The target is a VanZ family protein from Bacteria candidate phyla: MSVRALWWVLFLGYAGVIFWLSDSPLPPGVPFIELPGADRAYHFFEYGLLALLGLQAFSPPTRRRLWGVLVLCWLYGLSDEIHQIWVPGRTADLLDWLVDGLGIFTAGWLWMRWRRL

The starting binder is an 89-residue minibinder: KEEEIADYALLAFVILNLIFVSITVDIVSEELKEVEKEEAEEDDEETKEELKTLRKMLAGLEIIKLIAYIMVIYIATEIAIRERAKKKR

A model of the two together, with the target as the first chain:
């Protein structure tokens, strides 16, 4: 399996795991996750990692493809928030989606600087 | 100098991500153990559903942790290669 195929497996698998986890109600006995700041931090890093995997999977990148990847990841986050309307115990939250975007574009900017783009 | 800052900023980002998910895994694992103990003492449907949810959550977080770990190793290795190349100049 090629290195690019490996990055695609990681990217798509990770996106699938995000959906799989968001498809369950939050358990009441996990107090760290119940804290609003911790939930926001989780979204930030969760979607930041998604962006990094997507950028690696689309190598070698053009500038257009890089921005396309970031927008795609952010739209995926929106679809995941919309999905949560149908999950018992979960709510769609605009602030989570905005924080998803912060994570995506922060990680994307750092990745581009790391790649000297 | 700015490029070196970007290298270490990205590394810090992925390390913080790994640390955060590792803490989350530990918390969920501890909660699962407590609920398993409760289910062994009283077998009801609410406890069974909570176990199912926690097991799914832990499984998913373990996968995320592995992916985060892979990313840390990858970024750290690439930075180390760059530092090695700089010293040979």
């Amino acid at each position: 399996m090629s290195v690019r195929a490996l990055w695609w497996v990681l990217f798509l698998g990770y996106a699938g795991v995000i959906f799989w986890l968001s498809d369950s109600p939050l358990p009441p006995g996990v107090p760290f996750i119940e804290l609003p700041g911790a939930d926001r931090a989780y979204h930030f890093f969760e979607y930041g990692l998604l962006a990094l995997l997507g950028l690696q999977a689309f190598s070698p990148p053009t500038r257009r493809r890089l921005w396309g990847v970031l927008v795609l990841c952010w739209l995926y986050g929106l679809s995941d928030e919309i999905h949560q309307i149908w999950v018992p115990g979960r709510t769609a939250d605009l602030l989570d989606w905005l924080v998803d975007g912060l994570g995506i574009f922060t990680a994307g900017w750092l990745w581009m600087r790391w790649r000297r783009l | 100098k700015e490029e070196e800052i970007a290298d270490y900023a990205l590394l810090a980002f992925v390390i913080l991500n790994l640390i955060f998910v590792s803490i989350t895994v530990d918390i969920v694992s501890e909660e699962l153990k407590e609920v398993e103990k409760e289910e062994a003492e009283e077998d009801d449907e609410e406890t069974k559903e909570e176990l199912k949810t926690l097991r799914k959550m832990l499984a998913g977080l373990e996968i995320i942790k592995l992916i985060a770990y892979i990313m840390v190793i990858y970024i750290a290795t690439e930075i180390a290669i760059r530092e090695r190349a700089k010293k040979k100049r």

The site is a largely hydrophobic, helical surface rich in tryptophan, phenylalanine and leucine. Toward one end lies the target's loop around Pro27, and toward the other its Arg113, Trp114 and Arg116. The binder lays two helices across it. All structures and binding outcomes here come from computation, not measurement. Each design is compared with the parent sequence, the best one so far.

The first design, L54H, changes a second-helix leucine that rests against the target's Pro27. With this mutation, the parent is predicted to be roughly matched as a binder, and it stays in place. Histidine keeps the contact, reaches Pro28 and hydrogen-bonds to that residue's backbone, to no evident advantage.

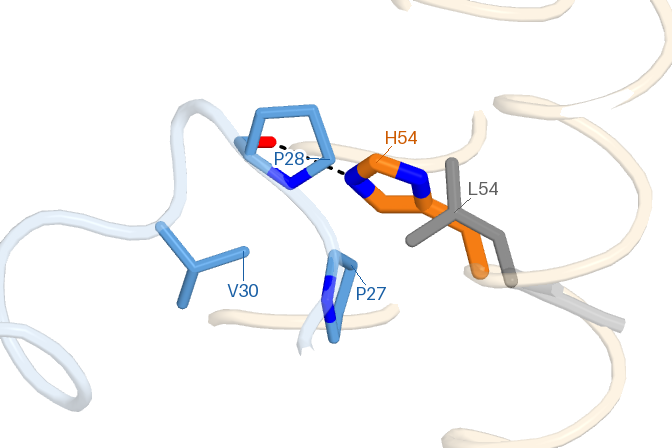
L54H near Pro27, Pro28 and Val30, with the old side chain gray, the new one orange and target residues blue. The close-ups each come from a single predicted structure, whose polar contacts are dashed; some don't hold up in repeat predictions, and the text doesn't count them.

L10F alters a first-helix leucine lying against the target's Leu52, Leu110 and Trp114. Predicted engagement of the target intensifies, and this design becomes the parent. Phenylalanine retains those partners and adds Trp111, so the larger ring probably fills this hydrophobic patch more completely.

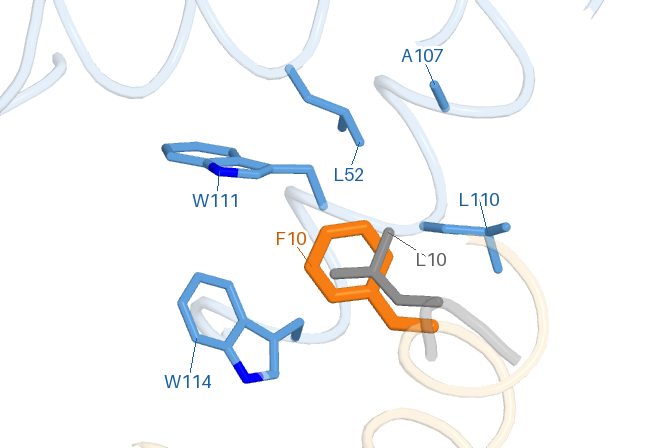
L10F among the target's Leu52, Leu110, Trp111 and Trp114.

L61S replaces a second-helix leucine that touches the target's Tyr42. The variant is predicted to be a worse binder than the parent and is set aside. Serine hydrogen-bonds to the tyrosine, but this apparently cannot repay the loss of nonpolar contact.

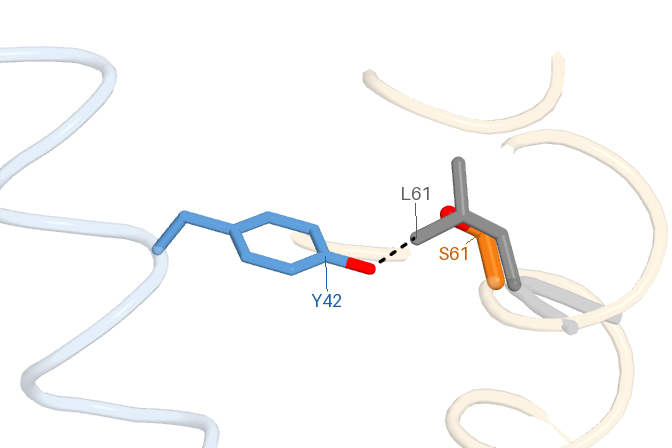
L61S beside the target's Tyr42.

F10N modifies the binder's new phenylalanine, seated among the target's Leu52, Leu110, Trp111 and Trp114. Predicted affinity falls steeply, so Phe10 stays. Asparagine only grazes the patch. The order of phenylalanine, leucine, then asparagine suggests that the position rewards hydrophobic bulk.

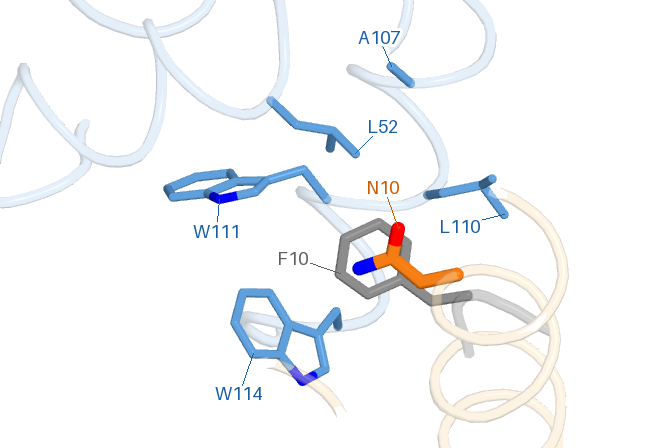
F10N with the target's Leu52, Leu110, Trp111 and Trp114.

E3K reverses the charge of a first-helix glutamate that lies against the target's Arg116 and shares a backbone hydrogen bond with it. The variant is modelled as neither stronger nor weaker, and the parent stands. Lysine preserves both interactions, which seem to depend little on charge.

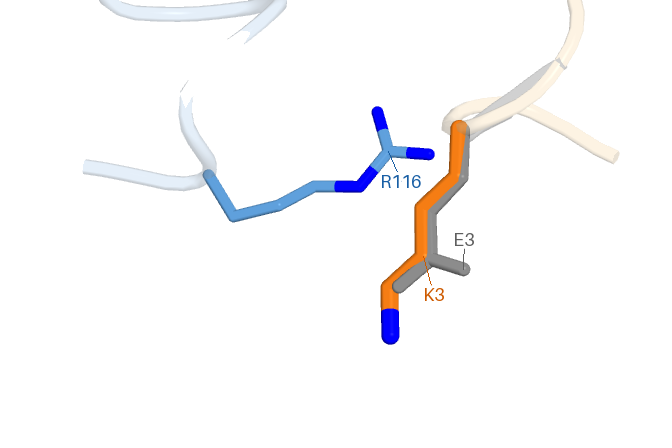
E3K next to the target's Arg116.

R82F changes a second-helix arginine that hydrogen-bonds to the backbone of the target's Trp114, close to the like charge of Arg116. If it is adopted, the parent is expected to be the better binder, so the arginine remains. Phenylalanine cannot donate that bond and scarcely reaches Arg116. The bond seems to be worth more than any relief from repulsion.

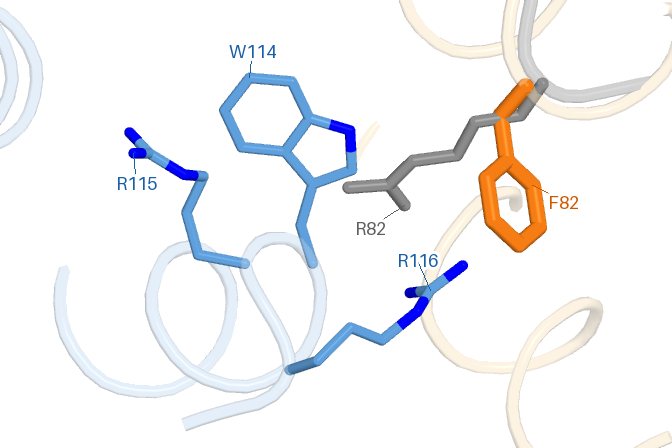
R82F near the target's Trp114, Arg115 and Arg116.

E2P, at the start of the first helix, replaces a glutamate that forms a salt bridge with the target's Arg113. Computed engagement strengthens, and the mutation joins the parent. Proline makes no lasting contact with the target, so contacts do not explain the gain. It often suits the first turn of a helix and may steady the binder there.

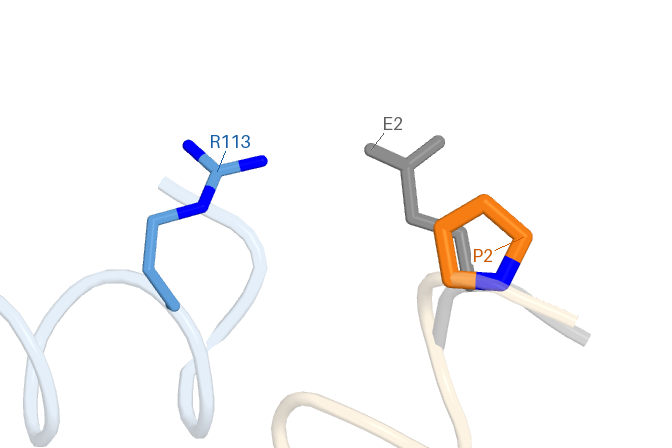
E2P near the target's Arg113.

F13V alters a first-helix ring touching the target's Phe44, Thr106, Ala107 and Leu110. This design is predicted to bind less well and is dropped. Valine reaches only Leu110, and the binder's Asn17 loses its hydrogen bond to the backbone of the target's Phe45. The short side chain probably leaves this surface underfilled.

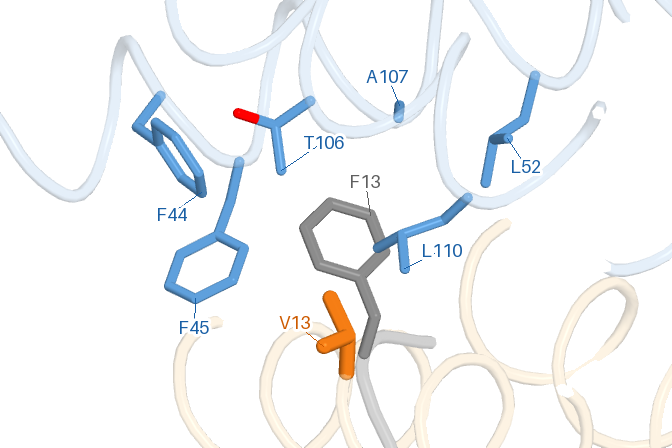
F13V with the target's Phe44, Thr106, Ala107 and Leu110.

Through D7S, the binder exchanges a first-helix aspartate that is salt-bridged to the target's Arg116. Predicted affinity drops sharply, and the parent is kept. Serine merely brushes Trp114 and has no charge to offer the arginine, which likely accounts for the loss.

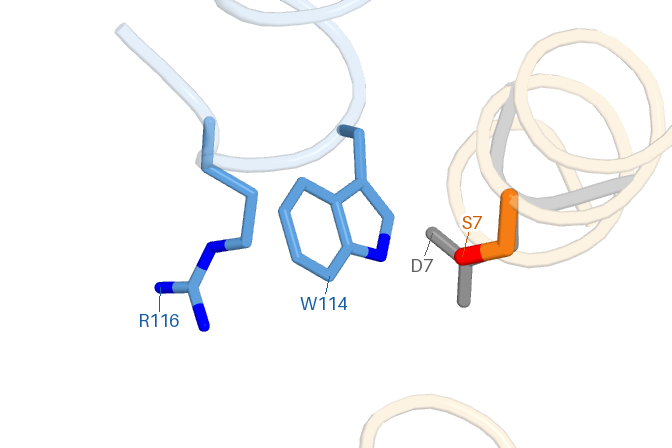
D7S near the target's Trp114 and Arg116.

I79F enlarges a second-helix isoleucine that leans on the target's Trp114. The variant is computed to be about as strong as the parent, which stays. Phenylalanine meets the same tryptophan while the binder's Ile75 loses touch with it, so one contact may simply be traded for another.

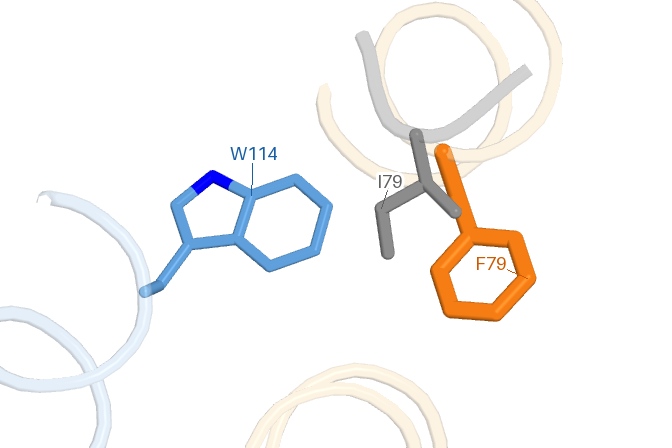
I79F against the target's Trp114.

K56E reverses the charge of a second-helix lysine that touches the target's Trp20 and Ser24 and hydrogen-bonds to the Trp20 backbone. With this change, the parent is predicted to bind better, and it is retained. Glutamate still touches Trp20 but loses the hydrogen bond and the Ser24 contact. Its charge may also be unwelcome near the target's Asp23.

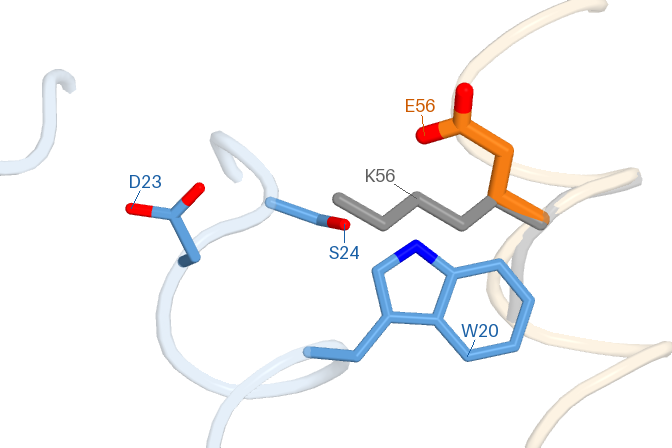
K56E beside the target's Trp20, Asp23 and Ser24.

The next design combines K56R, at that same lysine, with E78H, at a second-helix glutamate lying against the target's Trp114. Predicted engagement is essentially unchanged, and neither mutation is kept. Arginine preserves the lysine's contacts and adds a salt bridge to the target's Asp23, while histidine still meets Trp114. This fits a preference for a positive hydrogen-bond donor at position 56, though the two effects cannot be separated.

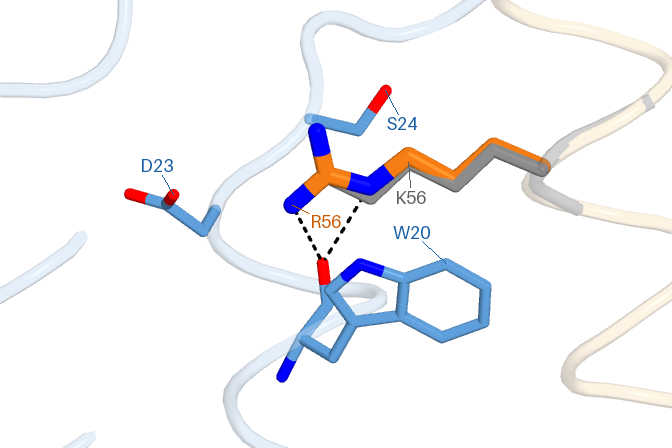
K56R beside the target's Trp20, Asp23 and Ser24.

D7Y returns to the binder's aspartate paired with the target's Arg116. The variant is predicted to be a far worse binder and is discarded. Tyrosine lies against the target's Trp114 and Leu117 but forms no salt bridge. Since both small and large neutral replacements fare badly, charge is probably what matters.

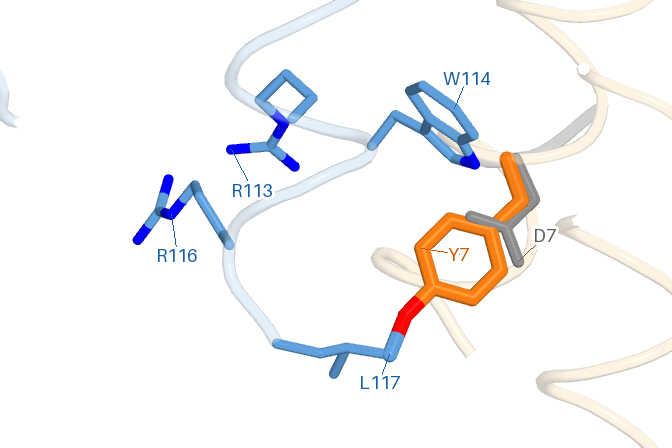
D7Y among the target's Trp114, Arg116 and Leu117.

T24M and T53L together replace a first-helix threonine touching the target's Phe32 and a second-helix threonine touching its Pro27. Predicted affinity rises, and both enter the parent. Met24 extends to the target's Ile33 and Tyr42, and Leu53 to its Pro25, each keeping the old partner. Broader nonpolar coverage plausibly helps, but neither mutation can be credited alone.

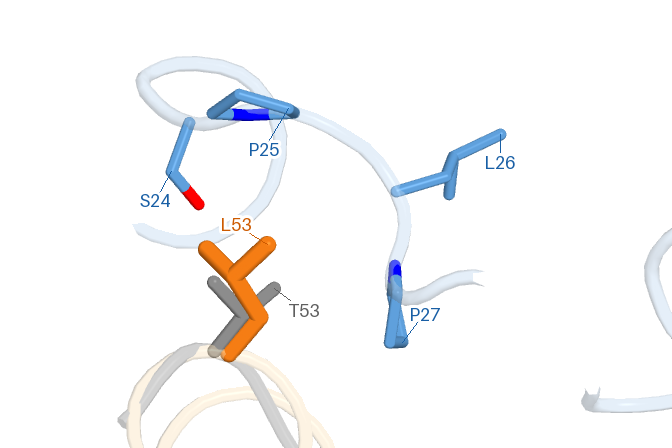
T53L along the target's loop from Ser24 to Pro27.

L54N revisits the binder's leucine on the target's Pro27. The variant is predicted to be no stronger or weaker, leaving the parent as it is. Asparagine maintains the contact, and, as with histidine, the position appears tolerant of polarity.

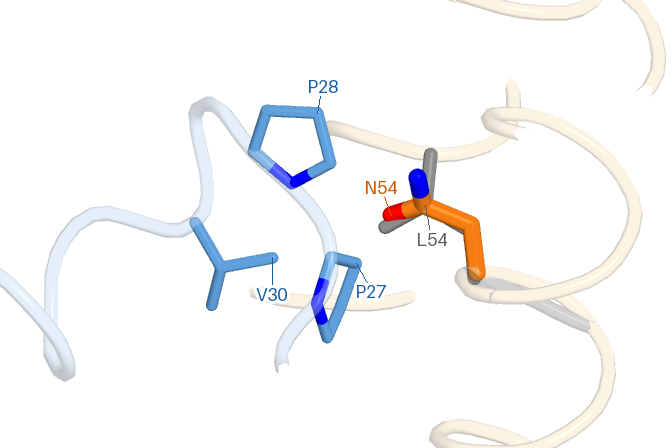
L54N near the target's Pro27, Pro28 and Val30.

M71F changes a second-helix methionine nestled against the target's Trp7, Leu49, Leu52 and Leu53, and R89Q changes the binder's last residue, which has no stable target contact. The design is expected to be about level with the parent and is not carried forward. Phe71 keeps those partners and adds the target's Gln56, while Gln89 stays uninvolved. Methionine may already fill the space adequately.

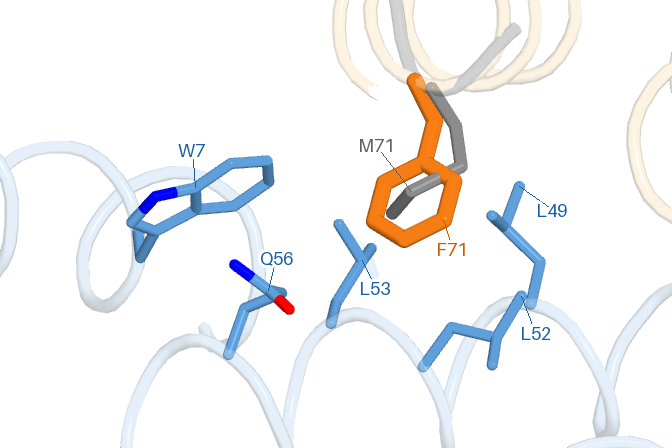
M71F among the target's Trp7, Leu49, Leu52, Leu53 and Gln56.

I75A shortens another second-helix isoleucine in contact with the target's Trp114. Modelled engagement holds about steady, and the parent is unchanged. Alanine hardly reaches the tryptophan, but the binder's Tyr74 now meets it and may compensate.

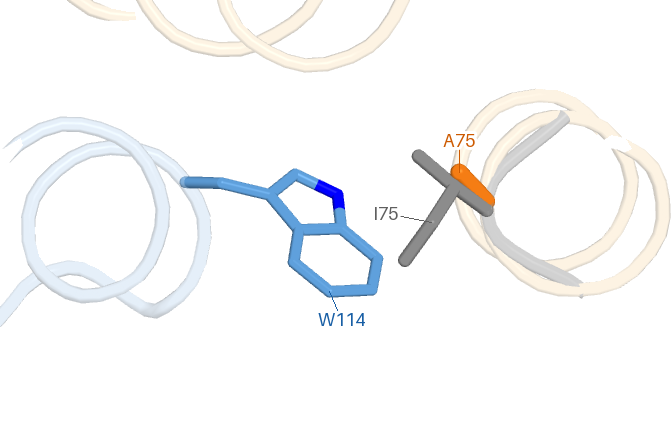
I75A beside the target's Trp114.

The best design carries E2P, L10F, T24M and T53L. It is predicted to bind far better than the start, with a confidently modelled interface: KPEEIADYAFLAFVILNLIFVSIMVDIVSEELKEVEKEEAEEDDEETKEELKLLRKMLAGLEIIKLIAYIMVIYIATEIAIRERAKKKR

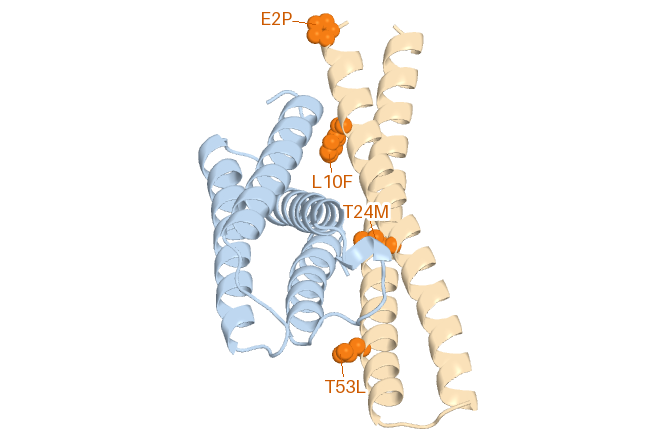
The final complex, with the target pale blue, the binder pale orange and the mutated side chains as orange spheres.

For this target, the predictions favor a hydrophobic interface held by a few specific polar contacts. They favor phenylalanine at binder positions 10 and 13, covering the surface around the target's Leu110, and leucine at 61 against its Tyr42. Methionine at 24 and leucine at 53 are favored as a pair, as is proline at 2 on its own. The preferred polar residues are aspartate at 7 for the target's Arg116, a positive donor at 56 for its Trp20 backbone, and arginine at 82 for its Trp114 backbone.

Binder positions 3, 54, 71, 75, 78, 79 and 89 appear to tolerate the changes tried. The predictions argue against neutralizing Asp7, shrinking the side chains at 10, 13 or 61, placing an acid at 56, or trading the hydrogen bond at 82 for a nonpolar ring.